A minibinder against the chi subunit of DNA polymerase III

A tryptophan on a short helix marked the binding site on the chi subunit of DNA polymerase III from Sphingomonadaceae. Acidic residues lay to one side of it, and to the other ran loops bearing a phenylalanine and a histidine. All structures and binding outcomes described here came from a structure prediction model, and none was measured.

The target sequence was: MRVDFYQLSSDTAEVAIRKIATKACEKGERMLVVSADDAQLMRIDEALWAVEGSFLAHGPAGGPHQDRQPILLSDRTDPANGARLIALADGVWRDEALGFDRALLMFDEATVEAARVTWRGLDTAEGVERAYWRQDGGKWIKAA

The 93-residue starting binder was: MPELTKEDEEFLKKLEEELEKAKKEKPKRPKAVDIKKPGALAKISPKGDEVMLKVGPAASPELKERALKIIRKYGYEVEELSKGRVFAGRKDR

Backbone model:
């Protein structure tokens, strides 16, 4: 499985997640988006609606038909929609993410130290690949 | 009992027009179709097999009811995703 560490700078987590969700939907891949912050989940919802000409079908966990949502927004790590891709939008690492095919950790200055601890802790994790991404001029660049 | 505004009627007319196009078109569209006004947004999927509707708190109940009626008229099964505000219409295969 793969863990991608996204260092947020010019994009908010919400914008970065929208871009990733766009690519996932194009490939027919389901996504679980996790945050402990309800206000952030609302901003992610707004970001997924915002782009004219896009169709990023999504809904909250716990609602009717959550099992059918291509993008599920949740405060927990339960992939009730069958997602194999998890995005940790609040920068908080959750070990349950290792049960997915791919995990994305969206971190900023407030969460960077915890992200470094997580990065080092994955050195010994068998079958885990890591990548580190930062933005340069608005473009995501693989930096490690 | 508030009447539908002119903007509401334009929204409903555009929604029906675009759903009629989606029914007729083969091949499918390259992008989703947005139909919007202040307080209401509908999106039709590129394949035409899904419609999402979001209404703001200021949208009249009649606008919502009429929009959902149109969506059902074109064969979509409507599901409520958020209490009274967000709906998805999907066609069974």
């Amino acid at each position: 499985m793969r863990v991608d560490f996204y260092q947020l700078s010019s994009d908010t987590a919400e914008v970065a997640i929208r871009k990733i969700a766009t690519k996932a939907c194009e490939k027919g891949e389901r996504m679980l988006v996790v945050s402990a912050d309800d206000a952030q989940l609302m901003r992610i919802d707004e970001a997924l609606w915002a782009v004219e000409g896009s169709f990023l079908a999504h809904g909250p966990a716990g609602g009717p038909h959550q099992d059918r949502q291509p993008i599920l927004l949740s405060d927990r790590t339960d992939p009730a929609n069958g997602a194999r891709l998890i995005a940790l939008a609040d920068g908080v690492w959750r070990d349950e993410a290792l049960g997915f095919d791919r995990a994305l950790l969206m971190f900023d200055e407030a969460t960077v130290e915890a992200a470094r601890v997580t990065w080092r802790g994955l050195d010994t994790a068998e079958g885990v690949e890591r990548a580190y991404w930062r933005q340069d001029g608005g473009k995501w660049i693989k930096a490690a | 009992m508030p009447e539908l505004t002119k903007e509401d009627e334009e929204f409903l007319k555009k929604l029906e027009e675009e759903l009629e196009k989606a029914k007729k078109e083969k091949p499918k569209r390259p992008k989703a179709v947005d139909i919007k006004k202040p307080g209401a947004l509908a999106k039709i999927s590129p394949k035409g097999d899904e419609v999402m509707l979001k209404v703001g708190p200021a949208a009249s109940p009649e606008l919502k009811e009429r929009a959902l009626k149109i969506i059902r008229k074109y064969g979509y099964e409507v599901e409520e995703l958020s209490k009274g505000r967000v709906f998805a219409g999907r066609k069974d295969r």

The binder's Leu41, Lys43, Met52, Lys54 and Val86 lay against that tryptophan, Trp49, while Ala32, Lys43, Ser45, Glu50 and Met52 surrounded the target's Phe55. Each design was made from, and compared with, the best one so far, called the working design. Changes always refer to binder positions.

The first design, G89F, replaced a glycine in strand 5 that made no lasting contact with the target. It was expected to enhance affinity greatly and became the working design. The new ring rested on the target's His65 and Arg68, probably covering surface that glycine left bare. The binder's Arg85 also reached Trp49 and took over from Lys54 in a salt bridge with the target's Asp45.

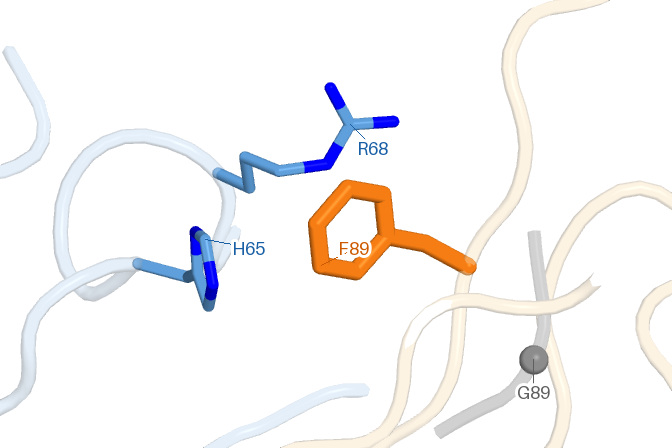
G89F beside the target's His65 and Arg68, with the old side chain gray, the new one orange and target residues blue. Throughout, dashed lines are the polar contacts of just the one model drawn; the text goes by what most predictions agree on, which may be fewer bonds.

D34K reversed a charge in strand 1, where the aspartate lay against the target's like-charged Glu52 and hydrogen-bonded to the backbone of Gly53. The change was predicted to destabilize the complex and was dropped. Lysine formed a salt bridge with Glu52 but lost the backbone bond, suggesting that an exposed charge pair was worth less here.

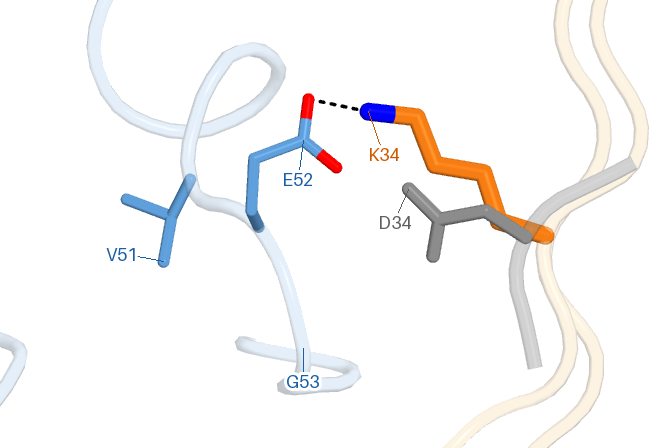
D34K with the target's Val51, Glu52 and Gly53.

K43W altered a strand 2 lysine that lay against the target's Trp49 and Phe55 and hydrogen-bonded to the backbone of Val51 and Ser54. By the model, this design was far less likely to bind, and it could not be placed reliably on the target. A rigid indole probably could neither fit the space nor reproduce the bonds of lysine's amino group.

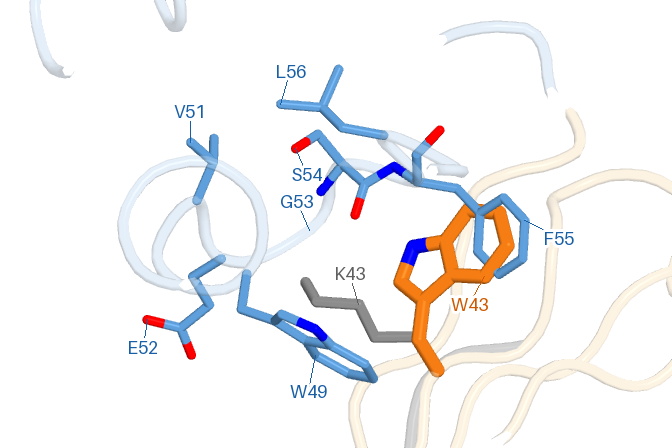
K43W laid onto the earlier pose, with the target's Trp49 and the loop from Val51 to Leu56.

In S45Y, tyrosine replaced a loop serine that touched the target's Phe55. A large reduction in affinity was expected, and no dependable binding arrangement emerged. Aromatic rings can pair favorably, but there may have been room only for a small side chain.

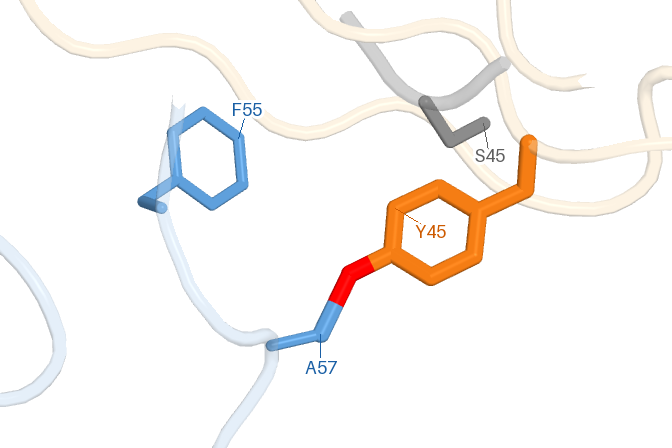
S45Y near the target's Phe55 and Ala57.

K31N/V51W/F89D changed a loop lysine touching the target's Gly53, a strand 3 valine grazing Phe55, and the phenylalanine on His65 and Arg68. The complex was predicted to be strongly destabilized, and its geometry was uncertain. Losing the helpful ring at position 89 was a plausible cause, though the other changes could have contributed.

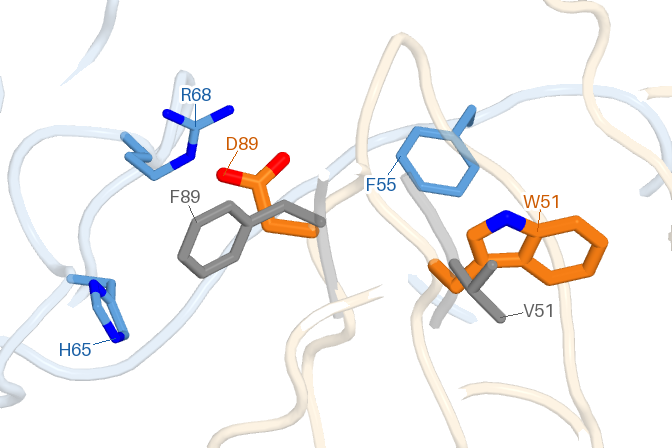
F89D and V51W laid onto the earlier pose, with the target's Phe55, His65 and Arg68.

R66K/I71M/L81I combined changes at helix 2 positions that lacked steady target contacts with one in strand 4, where leucine by now touched the target's Pro60. The model rated it more likely to bind, and it became the working design. Ile81 lay against the target's His65, the binder's Ser82 took up Pro60, and its Glu79 gained a hydrogen bond to His65. A better seating of strand 4 may have been responsible, but no single change could be credited.

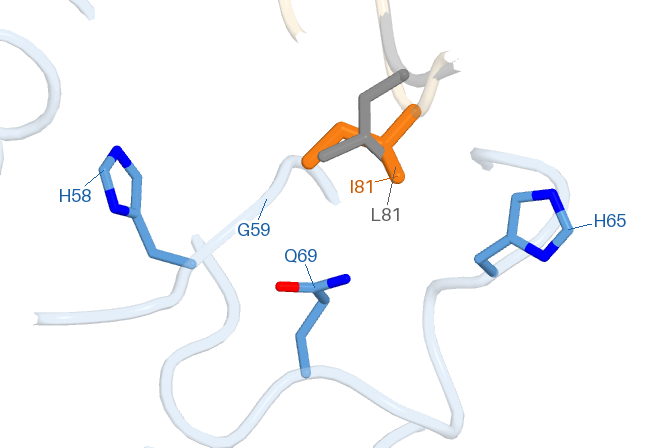
L81I, with the old binder laid onto the new pose, near the target's His58, Gly59, His65 and Gln69.

L53I/E79S/R85L came next. Leu53 in strand 3 only brushed the target's Trp49; Glu79 in strand 4 bonded to His65 and paired with Arg68; Arg85 in strand 5 lay on Trp49 and paired with Asp45 and Glu46. Affinity was expected to fall sharply. Ser79 kept the His65 bond and Leu85 still touched Trp49, but both positions lost their salt bridges. Removing a positive charge from the acidic patch may have been costly, even though the binder's Lys54 regained Asp45.

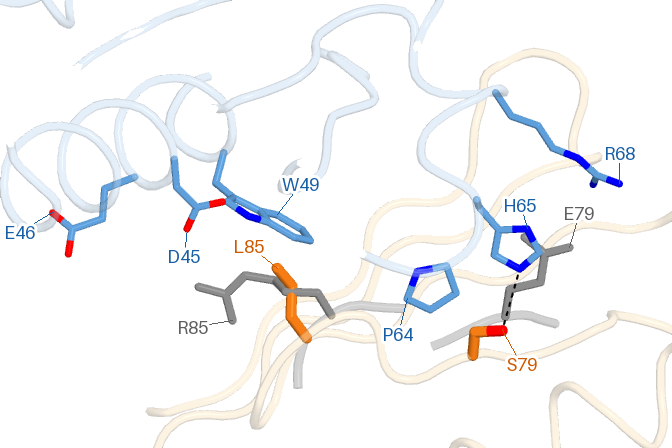
R85L and E79S with the target's Asp45, Glu46, Trp49, His65 and Arg68.

A32S added a hydroxyl to a loop alanine that touched the target's Gly53 and Phe55 and shared a backbone hydrogen bond with Gly53. It was predicted to destabilize the complex. Serine kept that bond and added others to the backbone of Gly53 and Ser54, but its close fit against Gly53 was lost, as were some contacts elsewhere. The new bonds perhaps failed to repay the cost of taking a hydroxyl out of water.

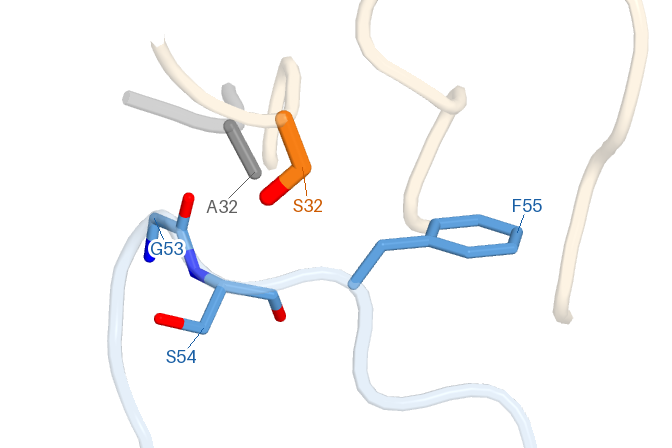
A32S with the target's Gly53, Ser54 and Phe55.

E50D shortened a strand 3 glutamate that lay against the target's Phe55. The model judged binding much less likely. Aspartate still touched the ring, and the binder's Lys36 gained a salt bridge with the target's Glu52, so the contacts did not explain the result. Possibly the shorter chain held its charge too near the ring.

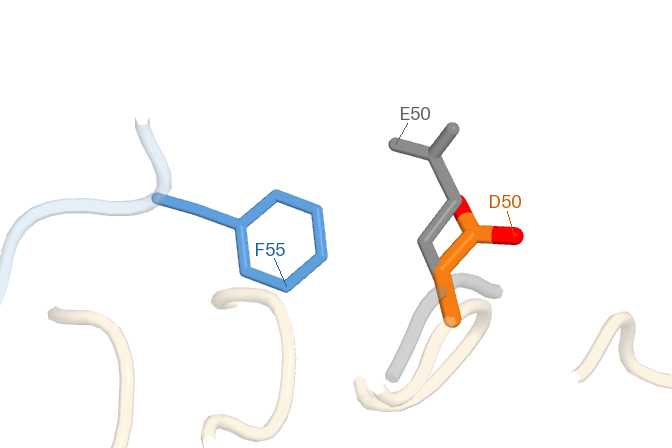
E50D beside the target's Phe55.

A32L/D34E/S45T enlarged the alanine on the target's Gly53 and Phe55, the aspartate by Glu52 and Gly53, and the serine on Phe55. These changes were expected to reduce affinity greatly, and the binder's position was left unresolved. Crowding of the target loop seemed likely, though it could not be traced to one residue.

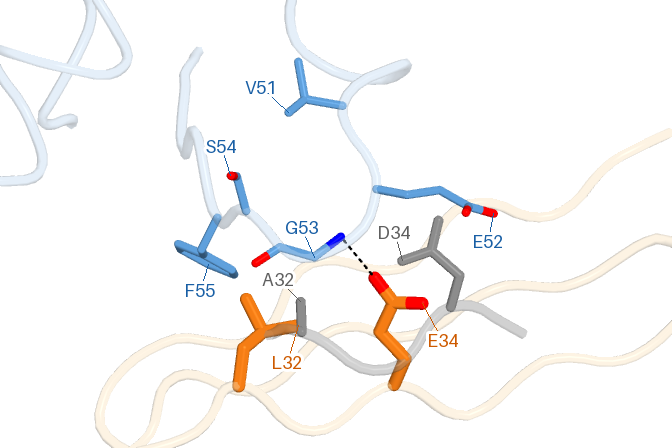
A32L and D34E along the target loop from Val51 to Phe55.

K43R/M52E changed the lysine bonded to that loop's backbone and a strand 3 methionine spanning the target's Trp49, Phe55, Leu56 and Ala57. Severe destabilization was predicted, with no trustworthy model of the complex. Glutamate would have put a charge on a nonpolar surface, and arginine's broad tip may not have fitted where lysine's did; either could have sufficed.

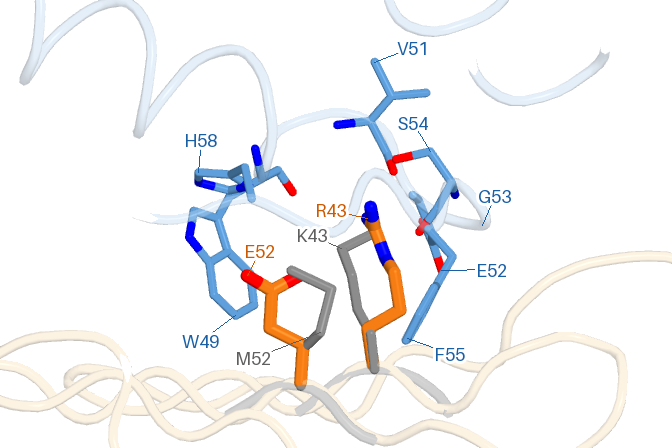
K43R and M52E laid onto the earlier pose, with the target's Trp49, Val51, Ser54 and Phe55.

V51E/E79A replaced the valine at the edge of the target's Phe55 and the glutamate engaging His65 and Arg68. By the model, binding became far less likely, and no clear placement was found. Alanine could not keep the polar bonds of position 79, and a charge at position 51 may have disturbed the binder's sheet, but these effects were not separated.

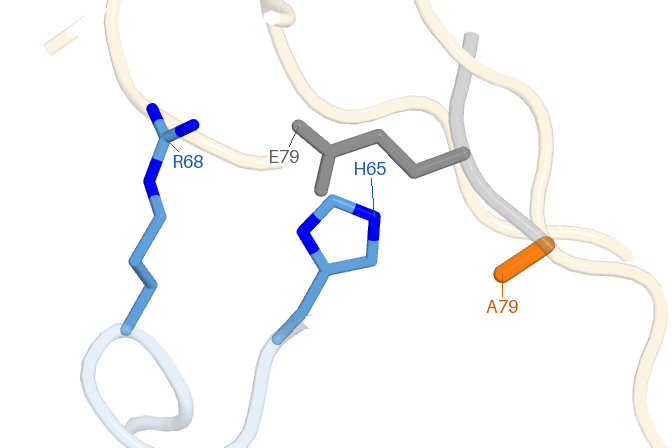
E79A near the target's His65 and Arg68.

F11R changed a helix 1 phenylalanine with no steady target contact. The expected result was a large loss of affinity. Arginine did not reach the target either, and the interface gained only some packing elsewhere, which left the loss unexplained. The phenylalanine may have supported the binder's own fold.

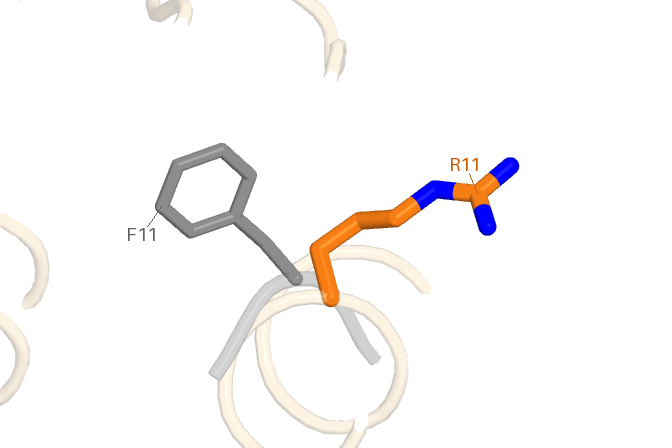
F11R, with no target residue close enough to be drawn.

K37G/E79K removed a strand 1 side chain without lasting target contacts and reversed the charge of the glutamate that bonded to the target's His65 and Arg68. The pair was predicted to stabilize the complex and was adopted as the working design. Lys79 still lay against His65, though without the hydrogen bond or salt bridge, which were evidently dispensable here. The binder's Ile81 gained contact with Pro64, and its Phe89 with His65, so closer packing on this target loop may have been the benefit.

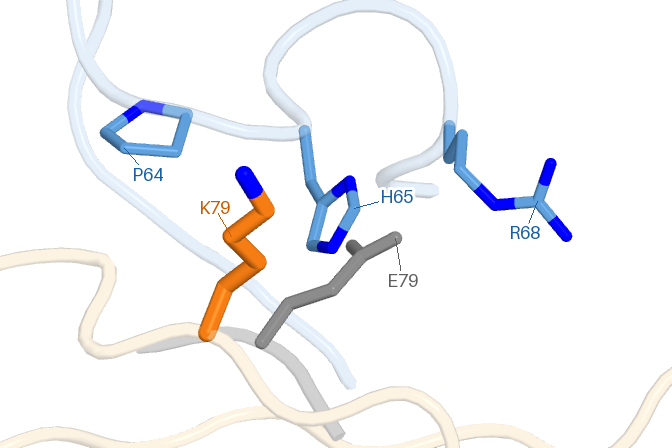
E79K with the target's Pro64, His65 and Arg68.

L15F/K23L/K79E altered helix 1 residues that had no steady hold on the target and restored glutamate in place of the lysine on His65. The design was less likely to bind, according to the model. Glu79 touched the target's Pro64 and bonded to His65, while Ile81 lost Pro64. This was consistent with a preference for lysine, although the helix changes may have mattered too.

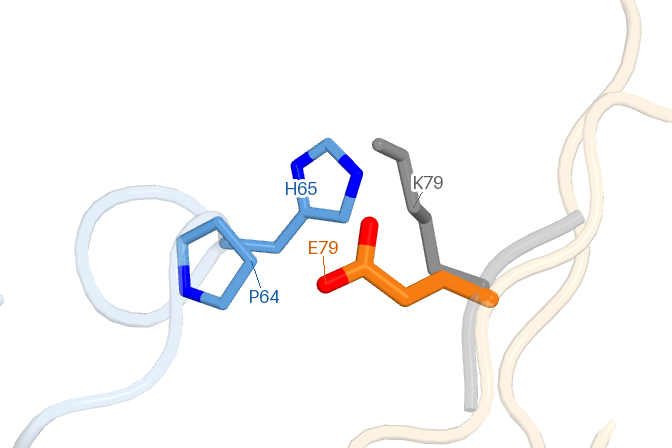
K79E with the target's Pro64 and His65.

D34E/E50R/F87V changed the aspartate bonded to the target's Gly53, the glutamate on Phe55, and a strand 5 phenylalanine skimming Ala57, His65 and Gln69. It was expected to reduce affinity substantially. Glu34 kept its bond but remained near the target's like-charged Glu52, and Arg50 kept Phe55 while bonding to the backbone of Arg68. Val87 no longer reached Ala57, and the binder's Ala32 and Ser82 lost packing on Gly53 and Pro60. The contacts pointed to no single cause.

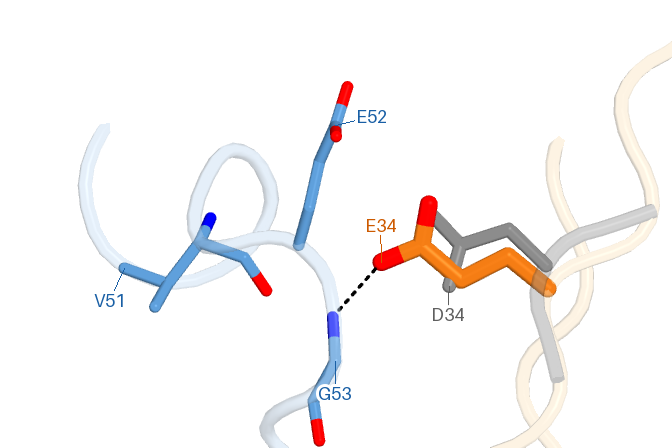
D34E with the target's Val51, Glu52 and Gly53.

E50Y/K79E replaced the glutamate on the target's Phe55 and the lysine on His65. The complex was predicted to be much less stable. Tyr50 still touched Phe55, and Glu79 lay on Pro64 and His65, with Ile81 again losing Pro64. The decline exceeded that of the earlier design containing K79E, hinting that tyrosine carried a cost of its own.

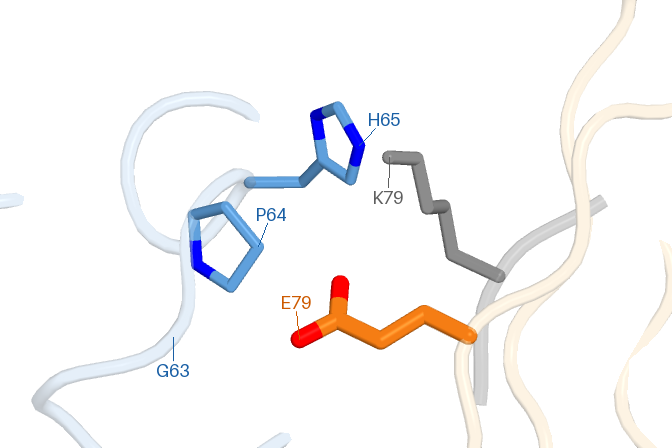
K79E with the target's Gly63, Pro64 and His65.

R72E reversed the charge of a helix 2 arginine that made no steady target contact. Predicted affinity was essentially unchanged, and the working design was retained. Glutamate also stayed clear of the target, suggesting that this charge mattered little.

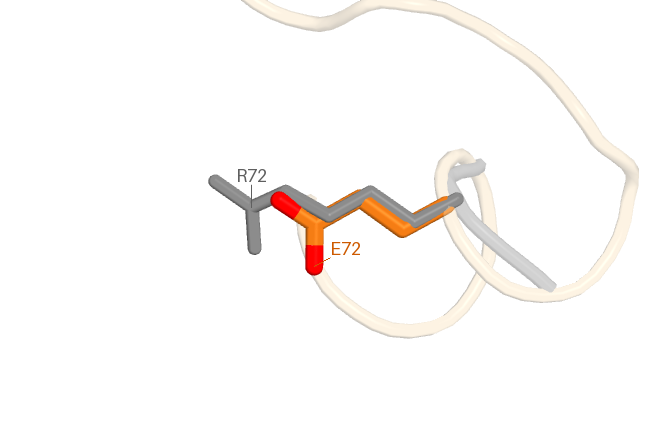
R72E, with no target residue near enough to be shown.

The best design overall carried K37G/R66K/I71M/E79K/L81I/G89F. By the model it was far more likely to bind than the starting binder, and its interface was predicted with confidence.

Its sequence was: MPELTKEDEEFLKKLEEELEKAKKEKPKRPKAVDIKGPGALAKISPKGDEVMLKVGPAASPELKEKALKIMRKYGYEVKEISKGRVFAFRKDR

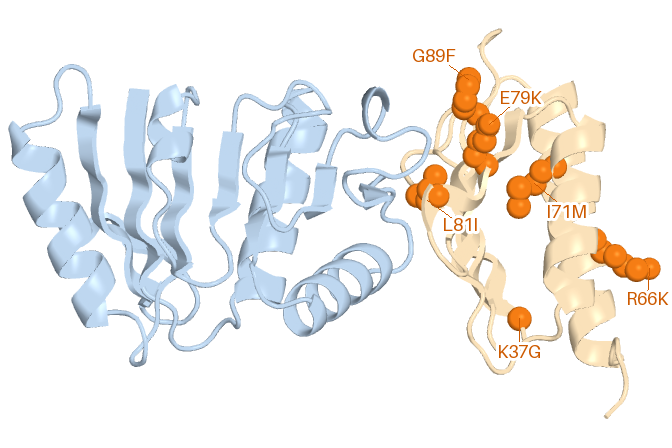
The final complex, with the target pale blue, the binder pale orange and side chains differing from the start as orange spheres.

The predictions favored a binder that covered the target's Trp49 and Phe55 with nonpolar or slender side chains: leucine at binder position 41, methionine at 52, and lysine at 43, whose tip also bonded to the target backbone. Beside the target loop from Glu52 to Phe55, they favored small residues, namely Ala32, Asp34 and Ser45, together with Glu50, which outperformed every design that replaced it. The positive charges of the binder's Lys54 and Arg85 complemented the target's Asp45 and Glu46. An aromatic ring at position 89, against the target's His65 and Arg68, gave the clearest predicted gain, while Lys79 and Ile81, each introduced alongside other changes, packed on His65 and Pro64.

The predictions argued against bulk around the target's Gly53 and Phe55, against swapping close packing or a backbone bond for new polar contacts there, and, less certainly, against a charge at binder position 51 or 52. They also favored keeping the binder's Phe11, although it made no steady contact with the target.